# Shaping a minibinder against a GUN4-like protein

A tyrosine in a surface loop marked the site studied here, on a GUN4-like domain-containing protein from Cyanophyceae. Around it lay a helix bearing aliphatic side chains, several positively charged residues, and loops whose backbone could form hydrogen bonds.

Target sequence: MDYTRLRDLLAAGEWKEANEETNRVILAVAGREKEAWLDNESIDSFPCEGLRIIDQLWVKYSNGYFGFSVQKLIYQSLGGTRLYDGKIWQAFCDRVGWRNTKGWILIKDVVFSRKAPLAHLPIFTQTEMGPFFYTTPGRTGGGFVTEKEEKERNGREVLGVRECILFFSRVNNCRM

Starting sequence of the 73-residue minibinder: QKNKLIDESKLSKKQKKYLKAINLLLTAVVKNAEDEEHFQYPKSTVRDIFVDKLPGSDGIFDAYYEEFKASQQ

The two are predicted to dock like this:
């Protein structure tokens, strides 16, 4: 995997483009570019080498301000585990700015600058085609809710909650 | 070593890695201290990580932070 474009974007402070490249590289490392999404198995088996390189670049060029490893440290410090807890998840999102006084942010409300909250970036998204803010693990075999179903559930989350929590578990299992 | 409030010789290898990560986070927090009112949790967020990863350290974080901040000039 060639990480040069991600490195150059981060070094230039192009946070939005670096986040987009991060999502592309994650799918490529997992071999899921055609699907354009990660299922639970792809997350749980995500190659540690690739995850470590991506995170080290984010941490290095943000001087520790951004990165999956920073997000995981915050999540763990709030009592976060592999098991979803709504109060813990809400507290985590308040700390990293994925939730604000207006409620859960949308992708368009993401702050792509150093003025963002600590660990606000990177944000894993499935694509621009509509946010998959929530999935029901096991019910659809790693399935995703439609945009209509998400709006009926209030549309409050930027990322799939359980996928994000599984990703933090993977970060931890890669000893990051 | 620079900060006498933590005796690094008594830390495990894993705790040393966490302290290194915490110090990096503190550098970022100190650099952006003027934004504390807008994003008012950055210091307390690092405190929570510090206490979680370095058990028995809760009572020394504020002093550790002030010495760290002073070392960044």
């Amino acid at each position: 995997m060639d990480y040069t474009r991600l490195r150059d974007l981060l070094a230039a402070g192009e946070w939005k483009e670096a986040n987009e490249e991060t999502n592309r590289v994650i799918l490529a490392v997992a071999g899921r570019e055609k699907e354009a999404w990660l299922d639970n198995e792809s997350i749980d088996s995500f190659p540690c080498e690739g995850l470590r390189i991506i995170d080290q670049l984010w941490v290095k060029y943000s001087n520790g301000y951004f990165g999956f490893s920073v997000q995981k440290l915050i999540y763990q410090s709030l009592g976060g585990t592999r098991l979803y807890d709504g109060k813990i998840w809400q507290a985590f999102c308040d700390r990293v700015g994925w939730r604000n006084t207006k409620g859960w942010i949308l992708i368009k409300d993401v702050v792509f600058s150093r003025k963002a909250p600590l660990a606000h970036l990177p944000i894993f998204t499935q694509t621009e085609m509509g946010p998959f803010f929530y999935t029901t693990p096991g019910r659809t075999g790693g399935g995703f809710v439609t945009e209509k179903e998400e709006k009926e559930r209030n549309g409050r989350e930027v990322l799939g909650v359980r996928e994000c929590i599984l990703f933090f578990s993977r970060v931890n299992n890669c000893r990051m | 070593q620079k900060n006498k409030l933590i005796d690094e010789s008594k830390l495990s290898k894993k705790q040393k890695k966490y302290l290194k990560a915490i110090n990096l986070l503190l550098t970022a927090v100190v650099k952006n201290a003027e934004d504390e009112e807008h994003f008012q949790y950055p210091k307390s967020t690092v405190r929570d990580i510090f206490v979680d990863k370095l058990p028995g350290s809760d009572g020394i974080f504020d002093a550790y932070y002030e010495e760290f901040k002073a070392s960044q000039q």

All structures and binding effects described here came from computation rather than experiment.

Initially, the binder's first helix rested Tyr18, Leu24, Leu25 and Ala28 against the target's Asn63–Tyr65 loop, Val70 and Leu73. On its second helix, Ile49 met target Leu73 and Ile74, while Asp48 formed a salt bridge with target Arg95. Each variant was made from, and compared with, the current lead, meaning the best design up to that point.

## 1. Ile49Leu

Ile49Leu was predicted to impair binding severely. The isoleucine had lain against target Leu73 and Ile74, but the leucine variant could not be placed reliably on the target. Because the two side chains differ only in branching, shape may have mattered more than hydrophobicity alone. The starting design remained the current lead.

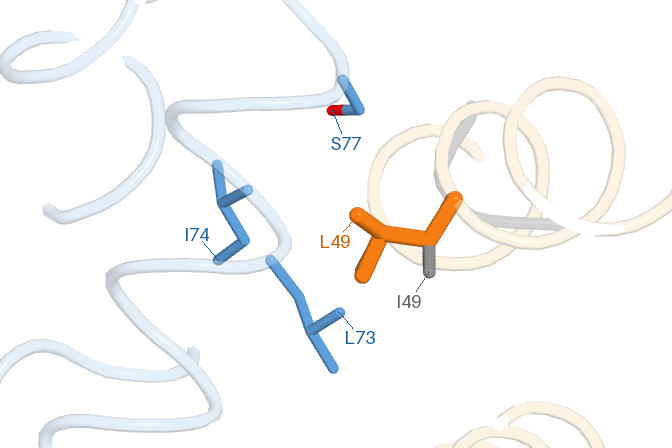
Ile49Leu is overlaid on the earlier pose, with the old side chain gray, the new one orange, and target Leu73, Ile74 and Ser77 blue. In every panel, a dashed line is a polar contact in that particular model; some don't hold up in repeat predictions, and the text doesn't count them.

## 2. Pro42Asn

Pro42Asn greatly improved predicted binding and became the current lead. In the second helix, proline had only grazed target Leu118. Asparagine settled against that residue and hydrogen-bonded to its backbone and to target Tyr65, although binder Thr45 lost its hydrogen bond to target Arg95. An amide can both donate and accept hydrogen bonds, which probably suited these loops, and removing proline may also have steadied the helix.

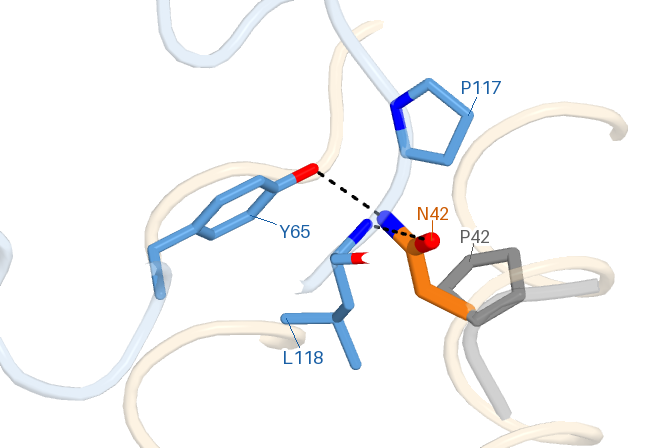
Pro42Asn is shown with target Tyr65, Pro117 and Leu118.

## 3. Leu24Arg + His38Gln

Leu24Arg + His38Gln came out ahead in the prediction, and both substitutions were carried forward. Leu24 had touched target Gly64, whereas the longer arginine hydrogen-bonded to target Ser69 and leaned on Leu73. In the second helix, glutamine gave up histidine's hydrogen bonds to target Tyr65 and the Ala116 backbone, and lay along target Lys115, Ala116 and Pro117. The binder also shifted, and neither substitution could be credited alone.

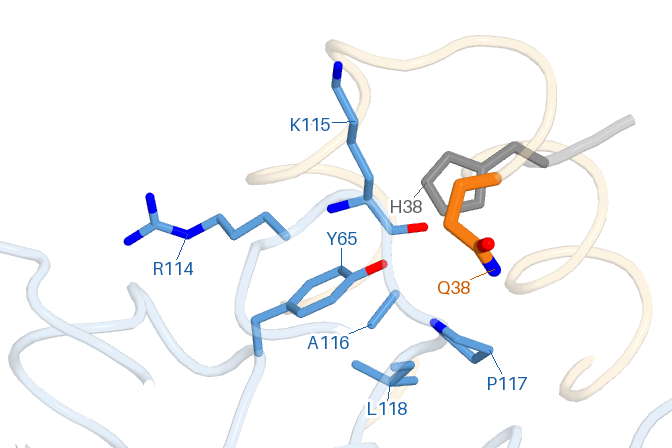
His38Gln is shown with target Tyr65 and the stretch from Arg114 to Leu118.

## 4. Tyr18Lys

Tyr18Lys was predicted to diminish binding and was dropped. Tyrosine had reached from the first helix to target Ser77, while lysine found no lasting partner. Binder Arg24 and Leu25 also lost contact with target Leu73 and Ile74, respectively, suggesting that the aromatic ring had helped seat this helix.

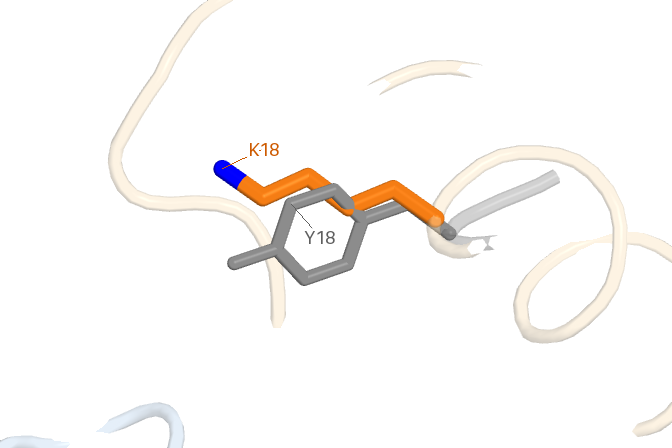
Tyr18Lys is shown with the old binder overlaid on the new pose and no target residue near enough to draw.

## 5. Ile49His

With Ile49His, predicted binding was sharply reduced, so isoleucine stayed. In the current lead it touched target Ser77, and histidine kept that contact while adding target Leu78. The local contacts therefore did not explain the loss, though a flat, polar ring may have fitted poorly where a branched aliphatic group had been.

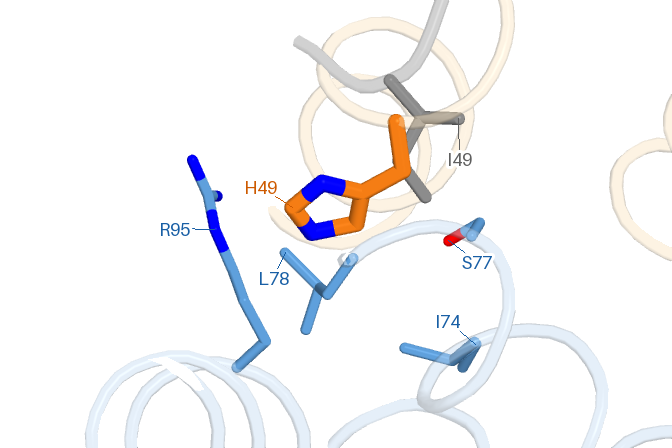
Ile49His is shown with target Ile74, Ser77, Leu78 and Arg95.

## 6. Gln38Glu

Gln38Glu was predicted to be neutral and was not adopted. Glutamate exchanged glutamine's contacts along target Lys115 to Pro117 for a salt bridge with Lys115. Exposed charges must shed water to pair, which may be why the bridge brought no net gain.

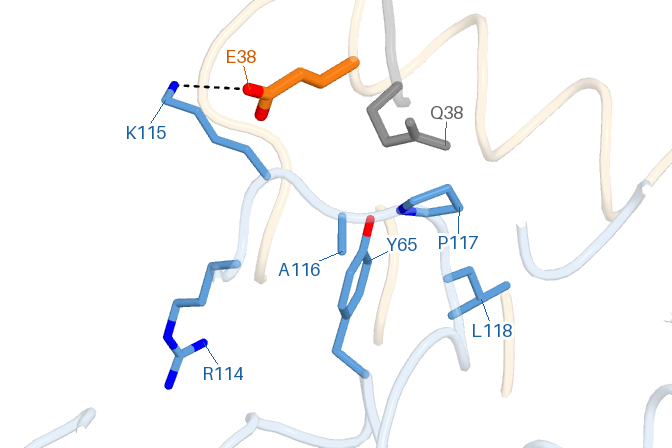
Gln38Glu appears beside target Tyr65 and residues Arg114 through Leu118.

## 7. Lys43Tyr

Lys43Tyr was predicted to boost binding, and this variant became the current lead. Neither side chain at this second-helix position made persistent contact with the target, so no direct interaction explained the gain. Elsewhere, binder Leu25 moved from target Ile74 to Leu73, binder Val29 met target Leu118, and binder Asn32 hydrogen-bonded to the backbone of target Ser62. Binder Tyr18 and Arg24 gave up some packing. Tyrosine may have acted indirectly, by adjusting how the helices sat.

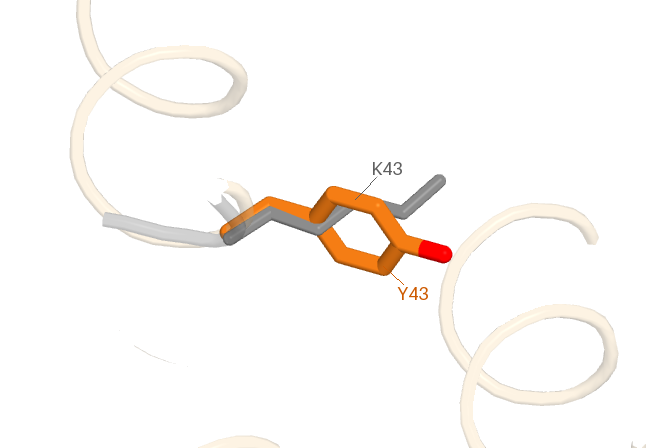
Lys43Tyr is shown with no target residue close enough to include.

## 8. Asn32Tyr

Asn32Tyr came out behind in the prediction and was set aside. From the first helix, asparagine had hydrogen-bonded to target Arg114 and to the backbone of target Ser62 and Asn63. Tyrosine pressed against the same residues without any of those bonds, so this spot seemed to prefer a smaller polar group to a bulky ring.

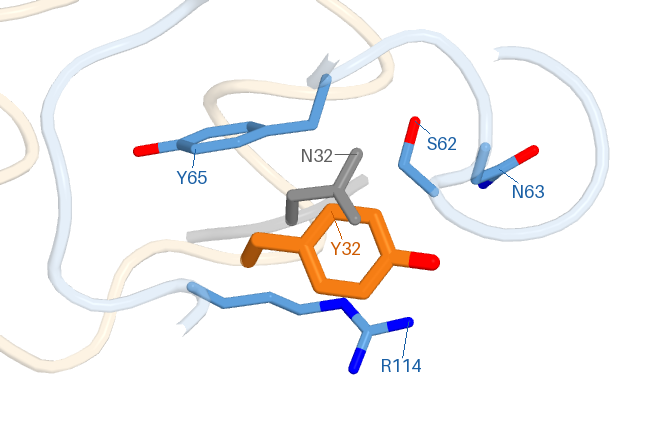
Asn32Tyr is shown with target Ser62, Asn63, Tyr65 and Arg114.

## 9. Asn42Ile + Ile49Ser

Asn42Ile + Ile49Ser was predicted to be deleterious, and neither substitution was kept. The binder adopted a different pose. Position 42 lost its hydrogen bonds to target Tyr65 and Leu118, meeting Val59 and Leu73 instead, while position 49 left target Ser77 and Leu78 to hydrogen-bond with Asn63. Removing a polar and a hydrophobic anchor together plausibly unseated the binder, but their effects could not be separated.

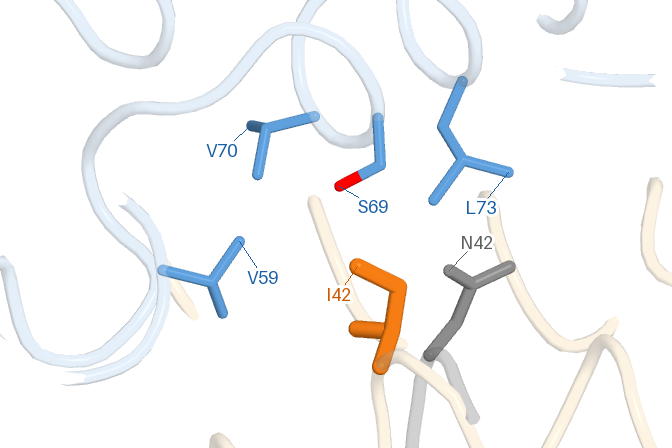
Asn42Ile is shown with target Val59, Ser69, Val70 and Leu73, the old binder overlaid on the new pose.

## 10. Asn32Glu

Asn32Glu left predicted binding essentially unchanged, and asparagine was retained. Glutamate lost the hydrogen bonds to target Ser62 and Arg114, but bonded to Asn63 and still touched Tyr65. Nearby, binder Glu34 gained a salt bridge with target Arg114. These polar interactions may have compensated in a way that tyrosine's packing could not.

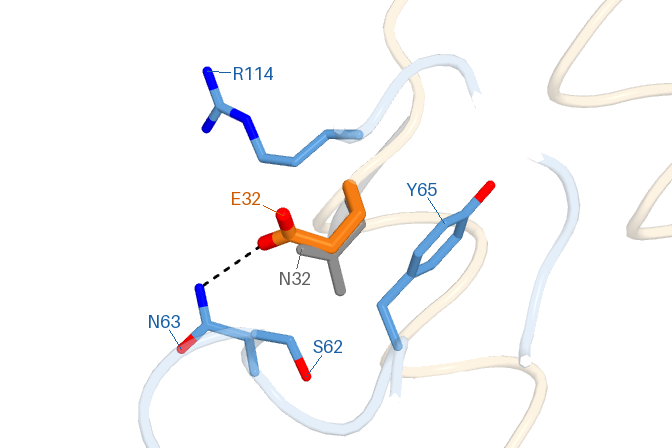
Asn32Glu appears among target Ser62, Asn63, Tyr65 and Arg114.

## 11. Tyr41Phe

Tyr41Phe came out about level in the prediction, so the current lead stood. Removing the hydroxyl cost this second-helix residue its hydrogen bond to the backbone of target Asp94. The ring stayed against target Pro117 and also met Arg95, suggesting that the hydroxyl was dispensable.

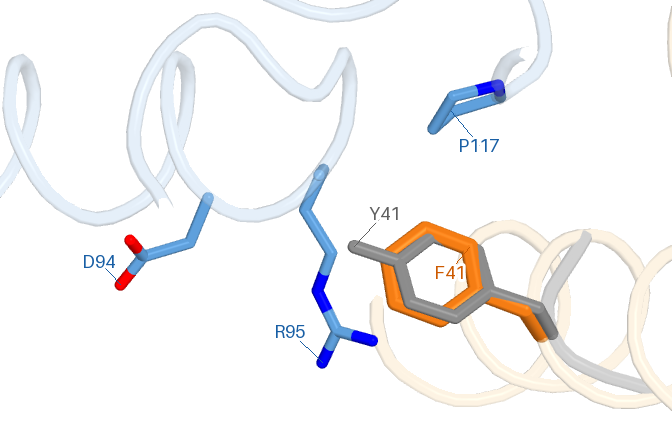
Tyr41Phe is shown with target Asp94, Arg95 and Pro117.

## 12. Arg24Asn + Glu34Ile

Arg24Asn + Glu34Ile was predicted to be neutral and was not carried forward. The shorter asparagine lost arginine's hydrogen bond to target Ser69 and found no stable replacement. In the binder's loop, isoleucine lay against target Arg114 and Lys115, as glutamate had. Neither original charge appeared essential, although opposing effects could have cancelled.

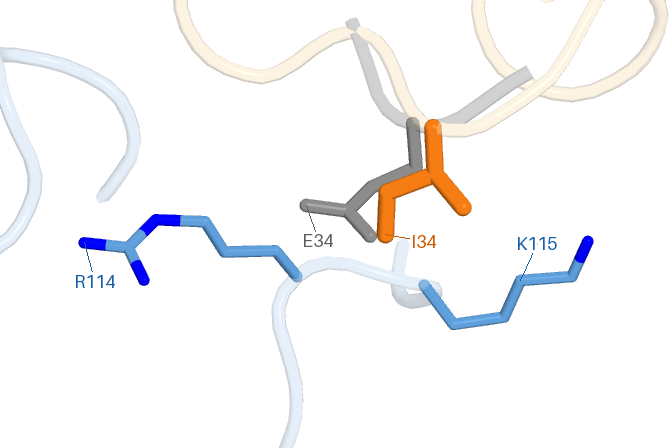
Glu34Ile is shown beside target Arg114 and Lys115.

## 13. Ala21Asp

Predicted binding was about the same with Ala21Asp, and alanine stayed. Both side chains reached from the first helix to target Leu73. A charge beside a leucine is often costly, so perhaps the carboxylate remained exposed to water.

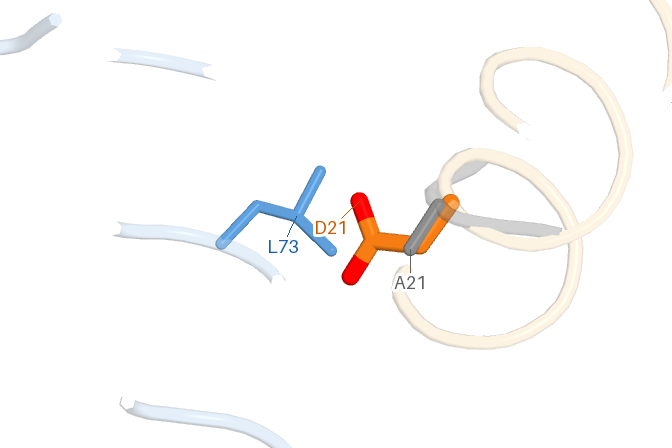
Ala21Asp is shown next to target Leu73.

## 14. Lys53Leu

Lys53Leu made no appreciable difference to predicted binding and was not kept. Lysine, on the second helix, had hydrogen-bonded to the backbone of target Ser77, which leucine merely brushed. That bond, made by a long and flexible side chain, probably contributed little.

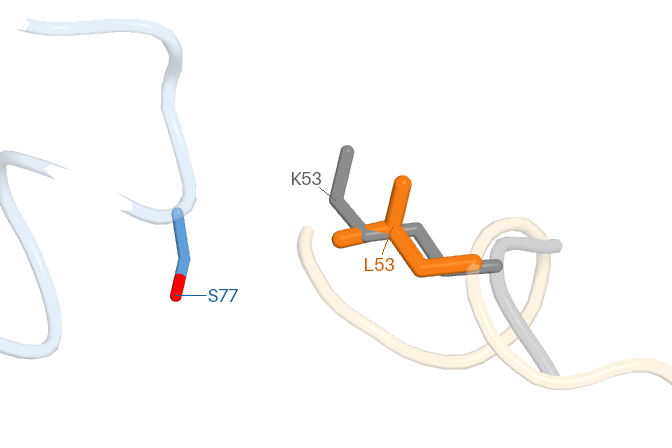
Lys53Leu is shown with target Ser77.

## 15. Gln38Glu

Gln38Glu, now made in the lead carrying Tyr43, reduced predicted binding and was discarded. Glutamate again formed a salt bridge with target Lys115. This time, however, it replaced a glutamine that hydrogen-bonded to target Tyr65 and the Arg114 backbone. Having more to lose may explain why a previously neutral substitution became costly.

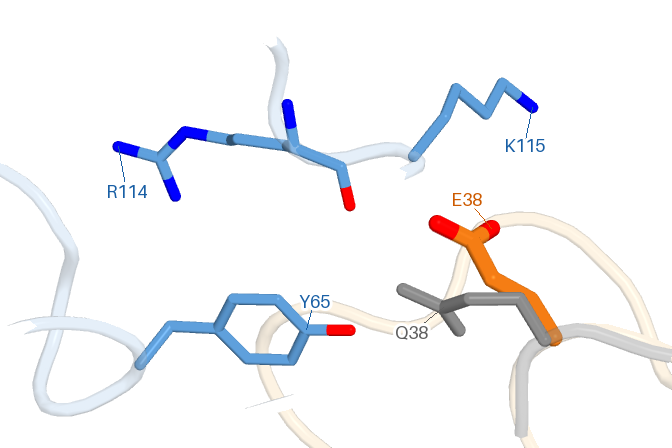
Gln38Glu is shown with target Tyr65, Arg114 and Lys115.

## 16. Lys31His

Lys31His was predicted to be neutral, leaving the current lead in place. Lysine on the first helix had rested against target Asn63, which histidine scarcely reached, and binder Asn32 lost its bond to the backbone of target Ser62. Neither contact seemed decisive.

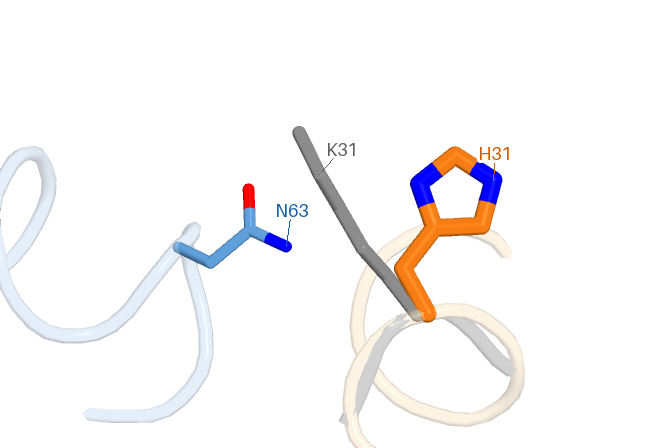
Lys31His is shown beside target Asn63.

## The best design and what the predictions favored

Variant 7 was the best overall. It carried Leu24Arg + His38Gln + Pro42Asn + Lys43Tyr, and its predicted binding was greatly improved over the start, with a confidently modelled interface.

Final sequence: QKNKLIDESKLSKKQKKYLKAINRLLTAVVKNAEDEEQFQYNYSTVRDIFVDKLPGSDGIFDAYYEEFKASQQ

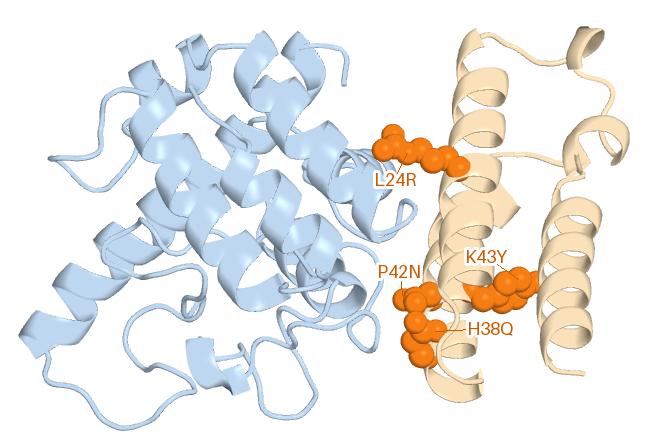
The final complex shows the target in pale blue and the binder in pale orange, with side chains that differ from the start as orange spheres.

The predictions favored neutral amides around target Tyr65 and the neighboring loops. Binder Asn42 had the strongest support, with Gln38 and Asn32 adding hydrogen bonds, although glutamate was tolerated at 32. Against the target's helix, they favored isoleucine at binder position 49, where even leucine fared badly. Tyrosine was preferred to lysine at 18 and 43, despite neither making steady contact in the final model. Binder Asp48 paired with target Arg95 at both start and finish, but was never varied.

Binder positions 21, 31, 41 and 53, and 24 and 34 together, tolerated the substitutions tried. The predictions argued against proline at 42, a bulky ring at 32, reshaping position 49, and trading the hydrogen bonds of Gln38 for a salt bridge.